Target, the IS66 family insertion sequence element accessory protein TnpB from Cytophagales (possibly a single domain of it): MFGLSQRQQFFLFSQAVDMRKGFDGLSGIVQQQMGRDVCSGDVYIFLGKRLDRMKLLVWESSGFVLYYKRLEAGTFKLPKVQDHSISLTYSELSLLLEGLEVEVKYRRKRYSKTFEKV

Starting binder, a 118-residue nanobody: EVQLVESGGGLVQAGGSLRLSCAASGSTSIALFMRWYRQAPGKQRELVASILSNGNAIYVDSVKGRFTISRDNAENTLYLQMNSLKPEDTAVYYCWDLRGSGSLREYWGQGTQVTVSS

Structure prediction before any mutation:
Amino acid sequence: MFGLSQRQQFFLFSQAVDMRKGFDGLSGIVQQQMGRDVCSGDVYIFLGKRLDRMKLLVWESSGFVLYYKRLEAGTFKLPKVQDHSISLTYSELSLLLEGLEVEVKYRRKRYSKTFEKV
Amino acid sequence: EVQLVESGGGLVQAGGSLRLSCAASGSTSIALFMRWYRQAPGKQRELVASILSNGNAIYVDSVKGRFTISRDNAENTLYLQMNSLKPEDTAVYYCWDLRGSGSLREYWGQGTQVTVSS
């Protein structure tokens, strides 16, 4: 089934990438620049050049899944590290996303008080 | 110019305890993550424990129940309480953090030697 879990390892690529890259382009970065197994079940995280978009690439049982998130306000910070990526646990990734003060409207917008011509 | 300085290492008999400290200087910002790593002779550097800015702690299985990571945000200090030490805990222990108000950057300490004799 689809989803991210606490048993997975997360790798945030240390360079911004072109968000037009899809499965093949991002898989190439994992293999050639990060030197990692793209089919391992680990999650590979990429930030866009404007730092307002994130893609997460993962192999899940029979295929690749690509999660895509866009910030409605603010930007991600791209950490400067010596390696090609920084390894994160699920809890660390969650804190990183919350520490960027990302506004998440999906939990409220489908039930919210208004459809008054929005 | 953040500097991390470890202390508290030394020689201890198996079953003993040590408390490591890591003081950060040159910054007033709170680190987003703080971690202890260790490197035994001839081995790769490995994660030991991580602690988030909210105090939540994460441990690798080999130290769980024996080691306790903690941080004092007011003193900008990271601690590792190591109990029930084993000869396989012998390593250089490194402090690491990720911090910055403008740019997020990783910082490494120089390491402190821990030697556990049987």

The site on the target comprised a loop from Lys77 to Gln82, a strand from Ile86 to Leu88, the loop residue Thr89, and a helix presenting Ser91, Glu92, Leu95 and Leu96. The binder's CDR1 and CDR2 loops mainly faced the helix, while CDR3 lay along the target's loop and Ile86. Residues are numbered sequentially along each chain, not by an antibody scheme.

All structures and all gains or losses in binding were computed, and none was checked by experiment. Each variant changed the binder and was compared with the incumbent, the best design up to that point.

## Variant 1: Arg35Asn + Leu52Tyr + Leu104Val

In the starting binder, Arg35 formed a salt bridge with target Glu92 and hydrogen-bonded to the backbone of Ser87. Leu52 packed against target Ser91, Glu92 and Leu95. Leu104 rested on target Lys77 and Pro79, with a backbone hydrogen bond to Lys80.

Predicted affinity fell sharply, and no reliable binding pose emerged. Lost charge, added bulk at 52 or reduced reach at 104 could each have contributed.

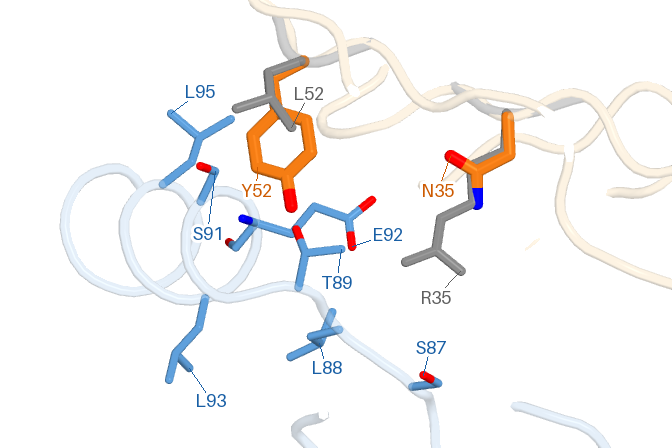
Leu52Tyr and Arg35Asn on the incumbent's pose near target Ser87, Glu92 and Leu95, with old side chains gray, new ones orange and target residues blue. Here and below, any dashes link polar atoms that lie close in one sampled model; the text counts only contacts that most of the models share.

## Variant 2: Arg35Gly

This change removed the side chain linking the binder to target Ser87 and Glu92. The result was a large predicted loss, with no dependable pose. Arginine's long, positively charged side chain probably tied the target's strand and helix to the binder together, which glycine could not do.

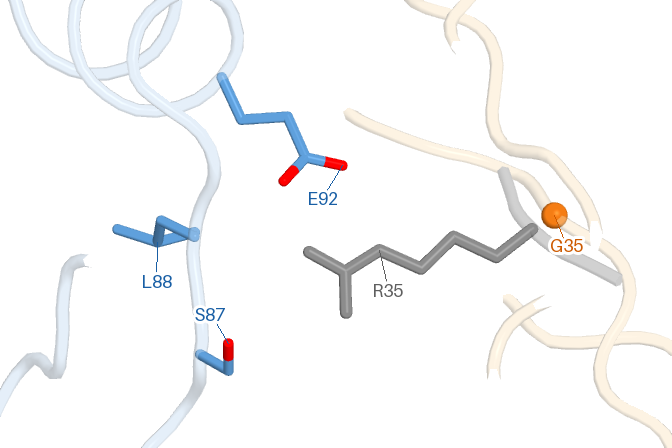
Arg35Gly on the incumbent's pose, with target Ser87, Leu88 and Glu92.

## Variant 3: Phe33Ile + Ile58Tyr + Leu104Phe

Binder Phe33 had packed against target Leu88, Glu92 and Leu95, and Ile58 against Thr89. Leu104 had lain along target Lys77, Pro79 and Lys80.

The variant outperformed the starting design in silico and became the incumbent, carrying all three changes forward. Ile33 touched only target Glu92, and Tyr58 had no consistent partner. Phe104 kept the leucine's contacts, reached target Leu96 and added a backbone hydrogen bond to Leu78. An aromatic ring spanning the target's loop and helix was a plausible source of the gain, though the changes were not separated.

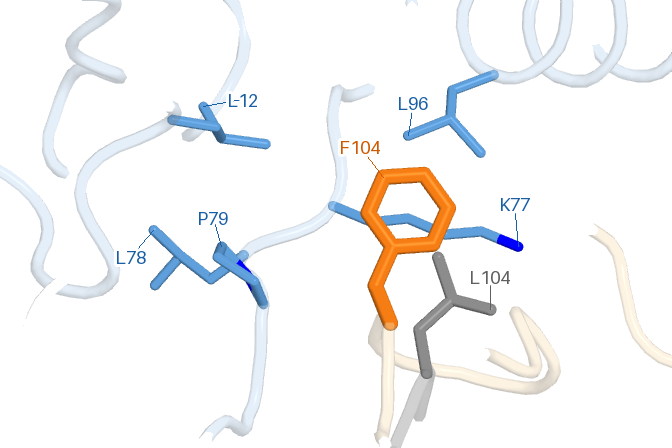
Leu104Phe with target Lys77, Leu78, Pro79 and Leu96.

## Variant 4: Phe104Glu

The binder's ring packed on target Lys77, Pro79 and Leu96, while its backbone bonded to Leu78 and Lys80. With glutamate there, predicted binding was much weaker and the pose uncertain. Nearby lysines might seem to invite an acid, but placing a charge against proline and leucine probably cost more than any attraction repaid.

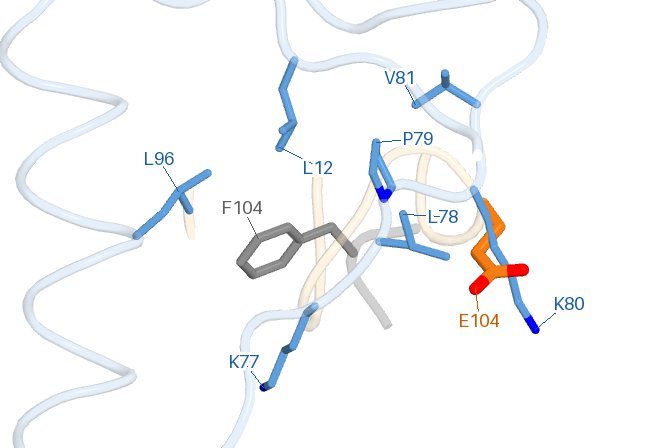
Phe104Glu on the incumbent's pose, with target Lys77, Pro79, Lys80 and Leu96.

## Variant 5: Ile33Arg + Trp96Met

Binder Ile33 touched target Glu92, and binder Trp96 packed on target Ile86. Together the changes were expected to hurt badly, and the complex could not be modelled with confidence. A second arginine may have crowded Arg35, or methionine may have covered Ile86 less well than a broad, rigid ring.

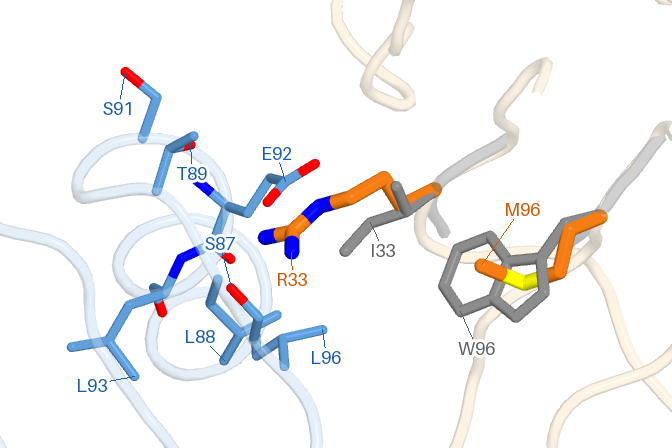
Ile33Arg and Trp96Met on the incumbent's pose, near target Ser87, Leu88, Glu92 and Leu96.

## Variant 6: Leu98Met

In the incumbent, binder Leu98 lay against target Ile86 and Leu96. Predicted affinity dropped steeply, leaving no trustworthy pose. Methionine is also hydrophobic, so leucine's compact, branched shape may have mattered, but the contacts did not explain so large an effect.

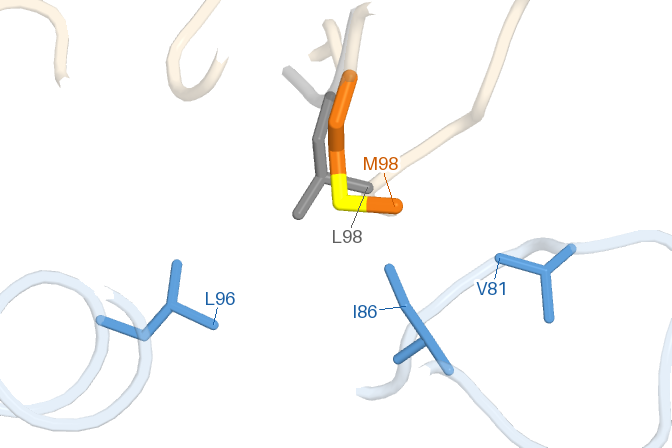
Leu98Met with target Val81, Ile86 and Leu96.

## Variant 7: Arg35Asn + Gly100Tyr

Binder Arg35 held target Ser87 and Glu92, while the backbone of Gly100 hydrogen-bonded to target Lys77. The pair underperformed heavily in silico and gave no settled pose. Short, neutral asparagine could not preserve the salt bridge, which may have been enough to explain the loss. The tyrosine's own effect remained unknown.

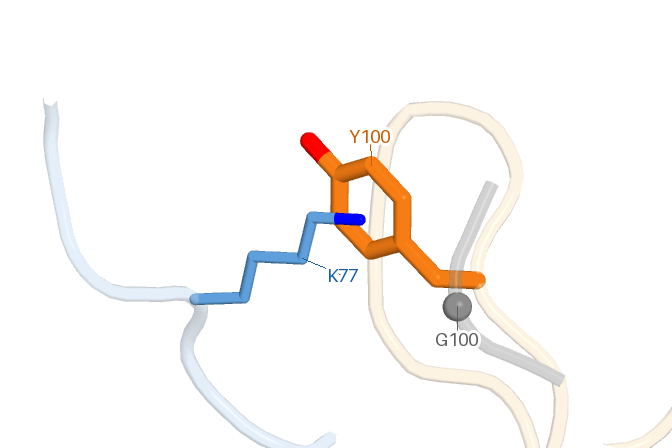
Gly100Tyr on the incumbent's pose, beside target Lys77.

## Variant 8: Arg35Gly

The change from variant 2 was now applied to the newer incumbent, where Arg35 still engaged target Ser87 and Glu92. Again there was a large predicted loss and no credible pose. The contacts gained along CDR3 apparently could not compensate for the missing arginine.

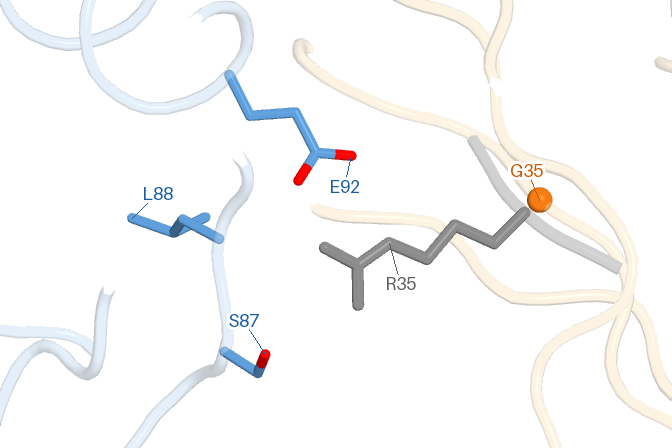
Arg35Gly on the incumbent's pose, beside target Ser87, Leu88 and Glu92.

## Variant 9: Leu52Asn

Binder Leu52 sat on the target's helix, against Ser91, Glu92 and Leu95. Asparagine made predicted binding far weaker, with no reliable placement of the binder. Although similar to leucine in outline, it ends in a polar amide, probably a poor partner for the hydrocarbon surface of target Leu95.

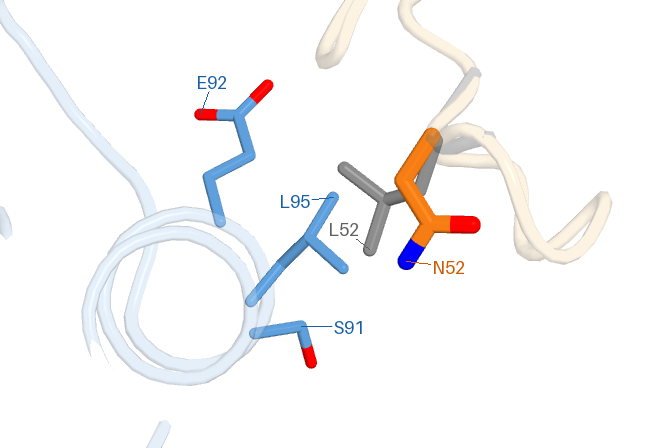
Leu52Asn on the incumbent's pose, with target Ser91, Glu92 and Leu95.

## Variant 10: Phe104Glu + Arg105Tyr

Binder Phe104 spanned target Lys77, Pro79 and Leu96, and Arg105 leaned on target Lys80. Predicted affinity fell a long way, and the pose was unresolved. Phe104Glu had done the same alone, so this showed only that tyrosine at 105 did not rescue it.

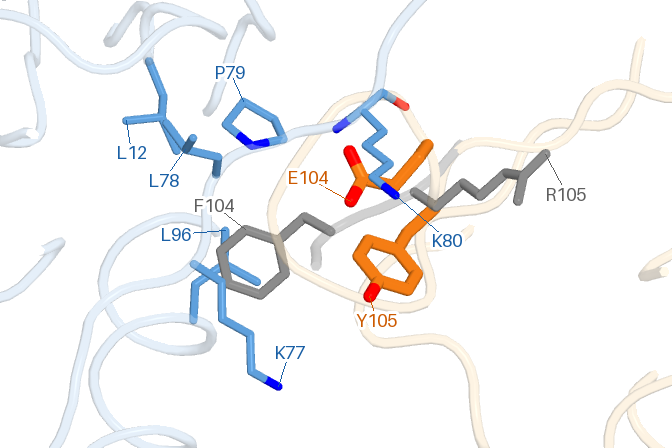
Phe104Glu and Arg105Tyr on the incumbent's pose, with target Lys77, Pro79, Lys80 and Leu96.

## Variant 11: Arg35Lys

Lysine retained the positive charge of the binder residue that paired with target Glu92 and bonded to the Ser87 backbone. It was expected to hurt severely, and no convincing pose resulted. Charge alone therefore seemed insufficient. Arginine's flat guanidinium group donates hydrogen bonds across a wider span than lysine's single amine, which may have let it serve both partners.

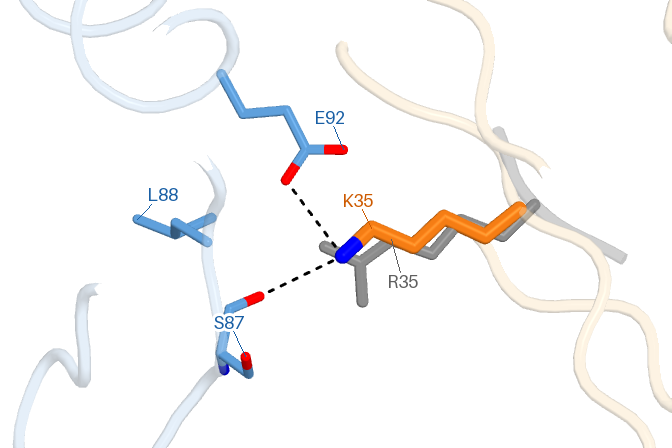
Arg35Lys with target Ser87, Leu88 and Glu92.

## Variant 12: Ile33Val + Leu52Gln + Ser103Asn

Binder Ile33 touched target Glu92, Leu52 covered Ser91, Glu92 and Leu95, and Ser103 touched Lys80. The variant underperformed by a wide margin in silico, without a well-defined pose. Another amide at 52 echoed variant 9 and was a reasonable suspect, although either accompanying change could have contributed.

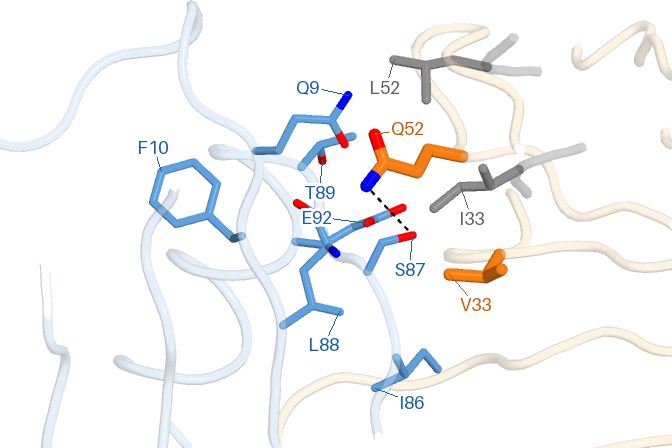
Leu52Gln and Ile33Val with target Ile86, Leu88, Thr89 and Glu92.

## Variant 13: Leu32Ile + Leu98Trp + Phe104Tyr

All three original binder residues touched target Leu96. Leu98 also met target Ile86, and Phe104 met Lys77 and Pro79.

A large predicted loss followed, and the binder's position was uncertain. Altered branching, a much bigger ring and an added hydroxyl all arrived around one hydrophobic patch. They may have disrupted its fit, but none could be singled out.

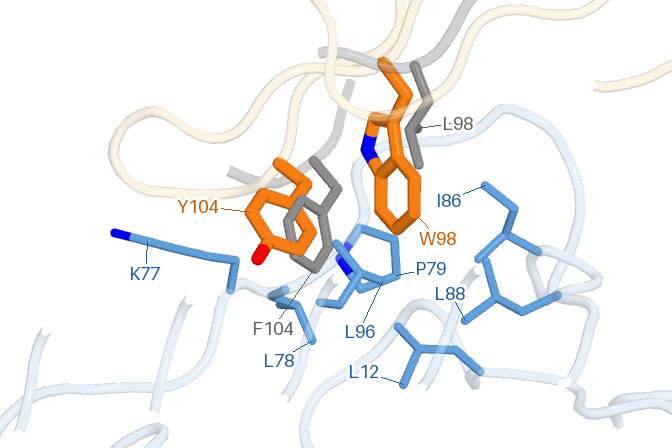
Phe104Tyr and Leu98Trp with target Lys77, Pro79, Ile86 and Leu96.

## Variant 14: Leu32Phe + Arg105Lys

Binder Leu32 packed against target Leu96, and Arg105 against target Lys80. Predicted binding became much weaker, with no dependable pose. Phenylalanine may have been too bulky beside the helix, though the effect of the lysine could not be separated from it.

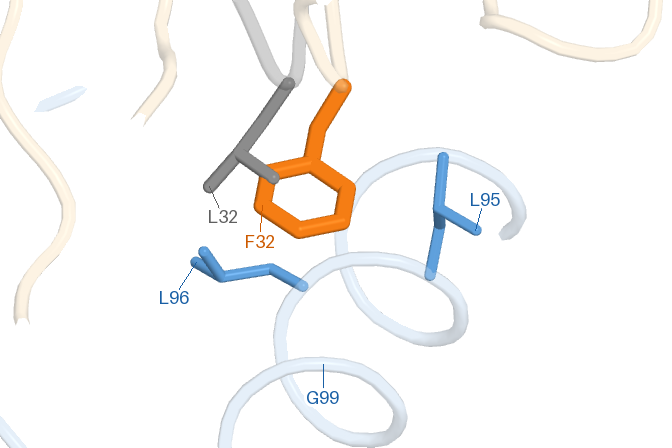
Leu32Phe with target Leu95, Leu96 and Gly99.

## Variant 15: Gly102Asp + Glu106Ile

Binder Gly102 only grazed target Lys77. Glu106 packed on target Val81, hydrogen-bonded to the backbone of Gln82 and paired backbone to backbone with Lys80.

Predicted affinity fell markedly, and no pose could be trusted. Isoleucine's side chain cannot form hydrogen bonds, and replacing glycine may have restricted the bend of CDR3. Either could have loosened the grip on the target's loop.

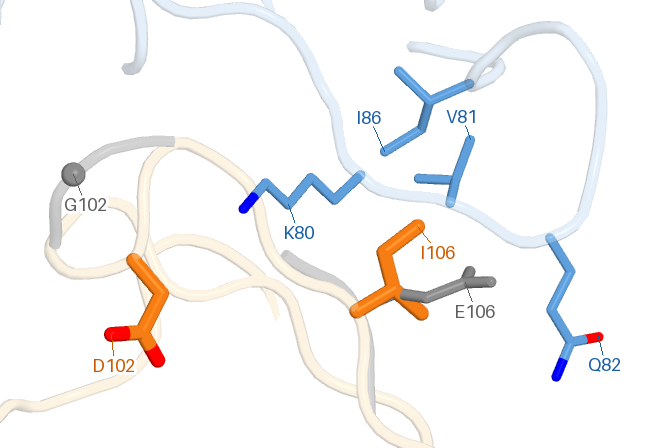
Glu106Ile and Gly102Asp on the incumbent's pose, with target Lys80, Val81, Gln82 and Ile86.

## Variant 16: Trp96Tyr

This exchanged one aromatic residue for another where the binder packed on target Ile86. It underperformed greatly in silico and left the pose in doubt. Tyrosine, like the methionine in variant 5, offers less surface than tryptophan, suggesting that the full double ring was needed to cover Ile86 or support neighboring binder residues.

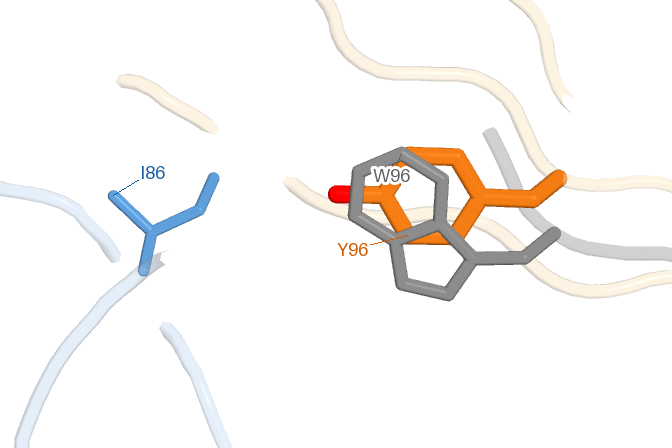
Trp96Tyr beside target Ile86.

## Variant 17: Leu52Thr

Threonine replaced the binder leucine lying on target Ser91, Glu92 and Leu95. Predicted affinity rose, and this variant became the incumbent.

Thr52 still packed on target Glu92 and Leu95 but no longer touched Ser91. Unlike asparagine or glutamine, threonine has a methyl group to offer Leu95, and it is much smaller than tyrosine. Compact nonpolar contact may have suited this spot, although the contacts alone did not explain the advantage over leucine.

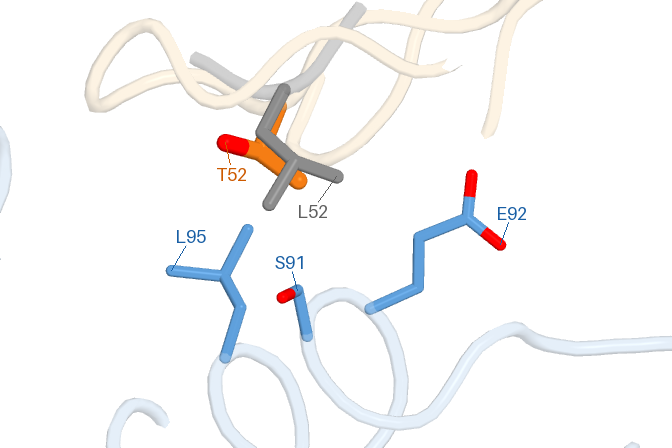
Leu52Thr with target Ser91, Glu92 and Leu95.

## Variant 18: Ala57Thr + Gly100Ser

Binder Ala57 had no lasting contact with the target, and Gly100 bonded to target Lys77 through its backbone. The pair produced a predicted gain, and both changes entered the new incumbent.

Thr57 likewise made no consistent contact, while Ser100 hydrogen-bonded to target Lys77. A small hydroxyl side chain is a reasonable partner for lysine and may have steadied the loop, but an indirect contribution from Thr57 could not be excluded.

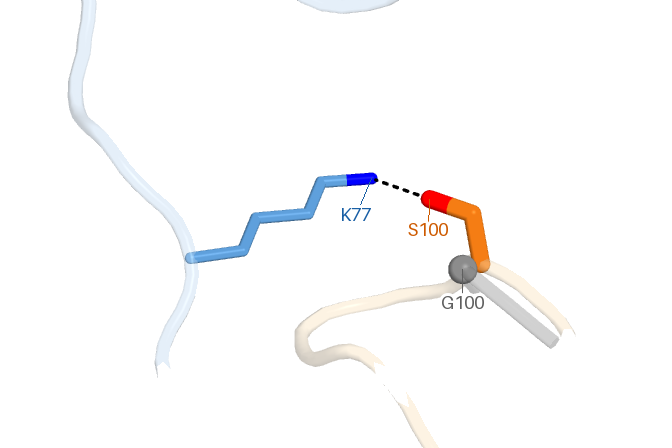
Gly100Ser beside target Lys77.

## Variant 19: Ser100Thr + Ser103Trp

Binder Ser100 hydrogen-bonded to target Lys77, and Ser103 touched target Lys80. Predicted binding was weaker, so the incumbent stayed.

Thr100 kept the hydrogen bond, and Trp103 packed on target Leu78 as well as Lys80. The added contact thus did not account for the result. Extra bulk at either position may have strained CDR3.

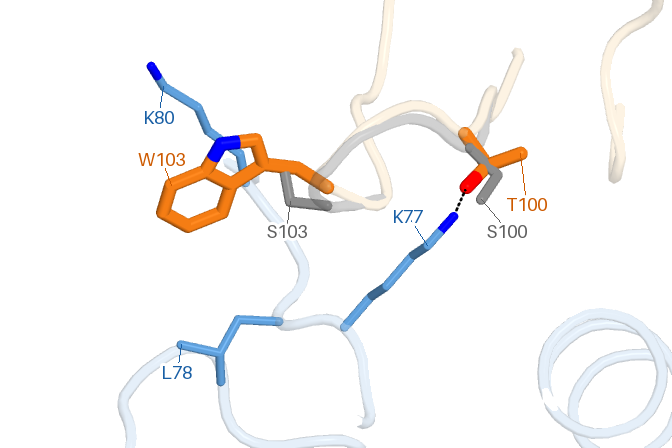
Ser103Trp and Ser100Thr with target Lys77, Leu78 and Lys80.

## The resulting design

The best design overall was variant 18: EVQLVESGGGLVQAGGSLRLSCAASGSTSIALIMRWYRQAPGKQRELVASITSNGNTYYVDSVKGRFTISRDNAENTLYLQMNSLKPEDTAVYYCWDLRSSGSFREYWGQGTQVTVSS

It carried Phe33Ile + Leu52Thr + Ala57Thr + Ile58Tyr + Gly100Ser + Leu104Phe and far outperformed the starting binder in silico. In its confidently modelled interface, binder Ile33 also reached target Leu96, Asn56 touched Ser91, Tyr58 packed on Thr89, and the backbone of Ser101 bonded to Lys77.

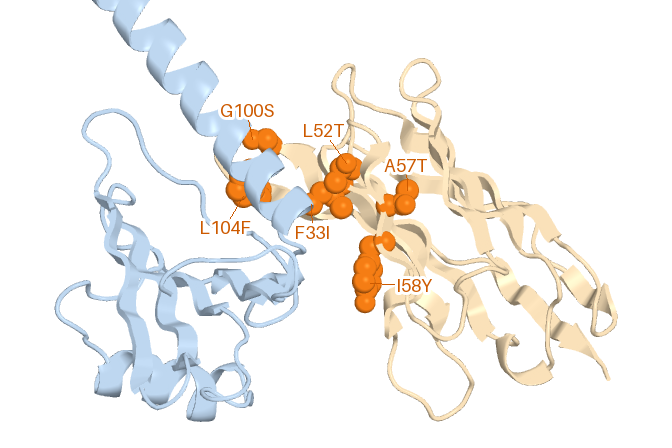
The final complex, with the target pale blue, the binder pale orange and side chains that differ from the start as orange spheres.

## What this target wants from a binder

At the target's strand and helix, the predictions favored arginine at binder position 35, linking the Ser87 backbone to Glu92. Even lysine was no substitute. Binder Ser50 also hydrogen-bonded to Glu92 but was never varied.

Around target Ile86 and Leu96, they favored closely fitted hydrophobic side chains: tryptophan at binder 96, leucine at 98 and phenylalanine at 104. Leu32 and Ile33 completed this patch, although they were only tested alongside other changes. Against target Leu95, compact threonine at 52 was preferred.

Along the target's loop, the favored design used backbone hydrogen bonds from binder 104 and 106, a Glu106 bond to the Gln82 backbone, and small serines at 100 and 103, with the evidence for these side chains coming from combined changes.

The predictions argued against replacing Arg35, putting an amide at 52 or an acid at 104, and assuming that similar residues were interchangeable at 96 or 98.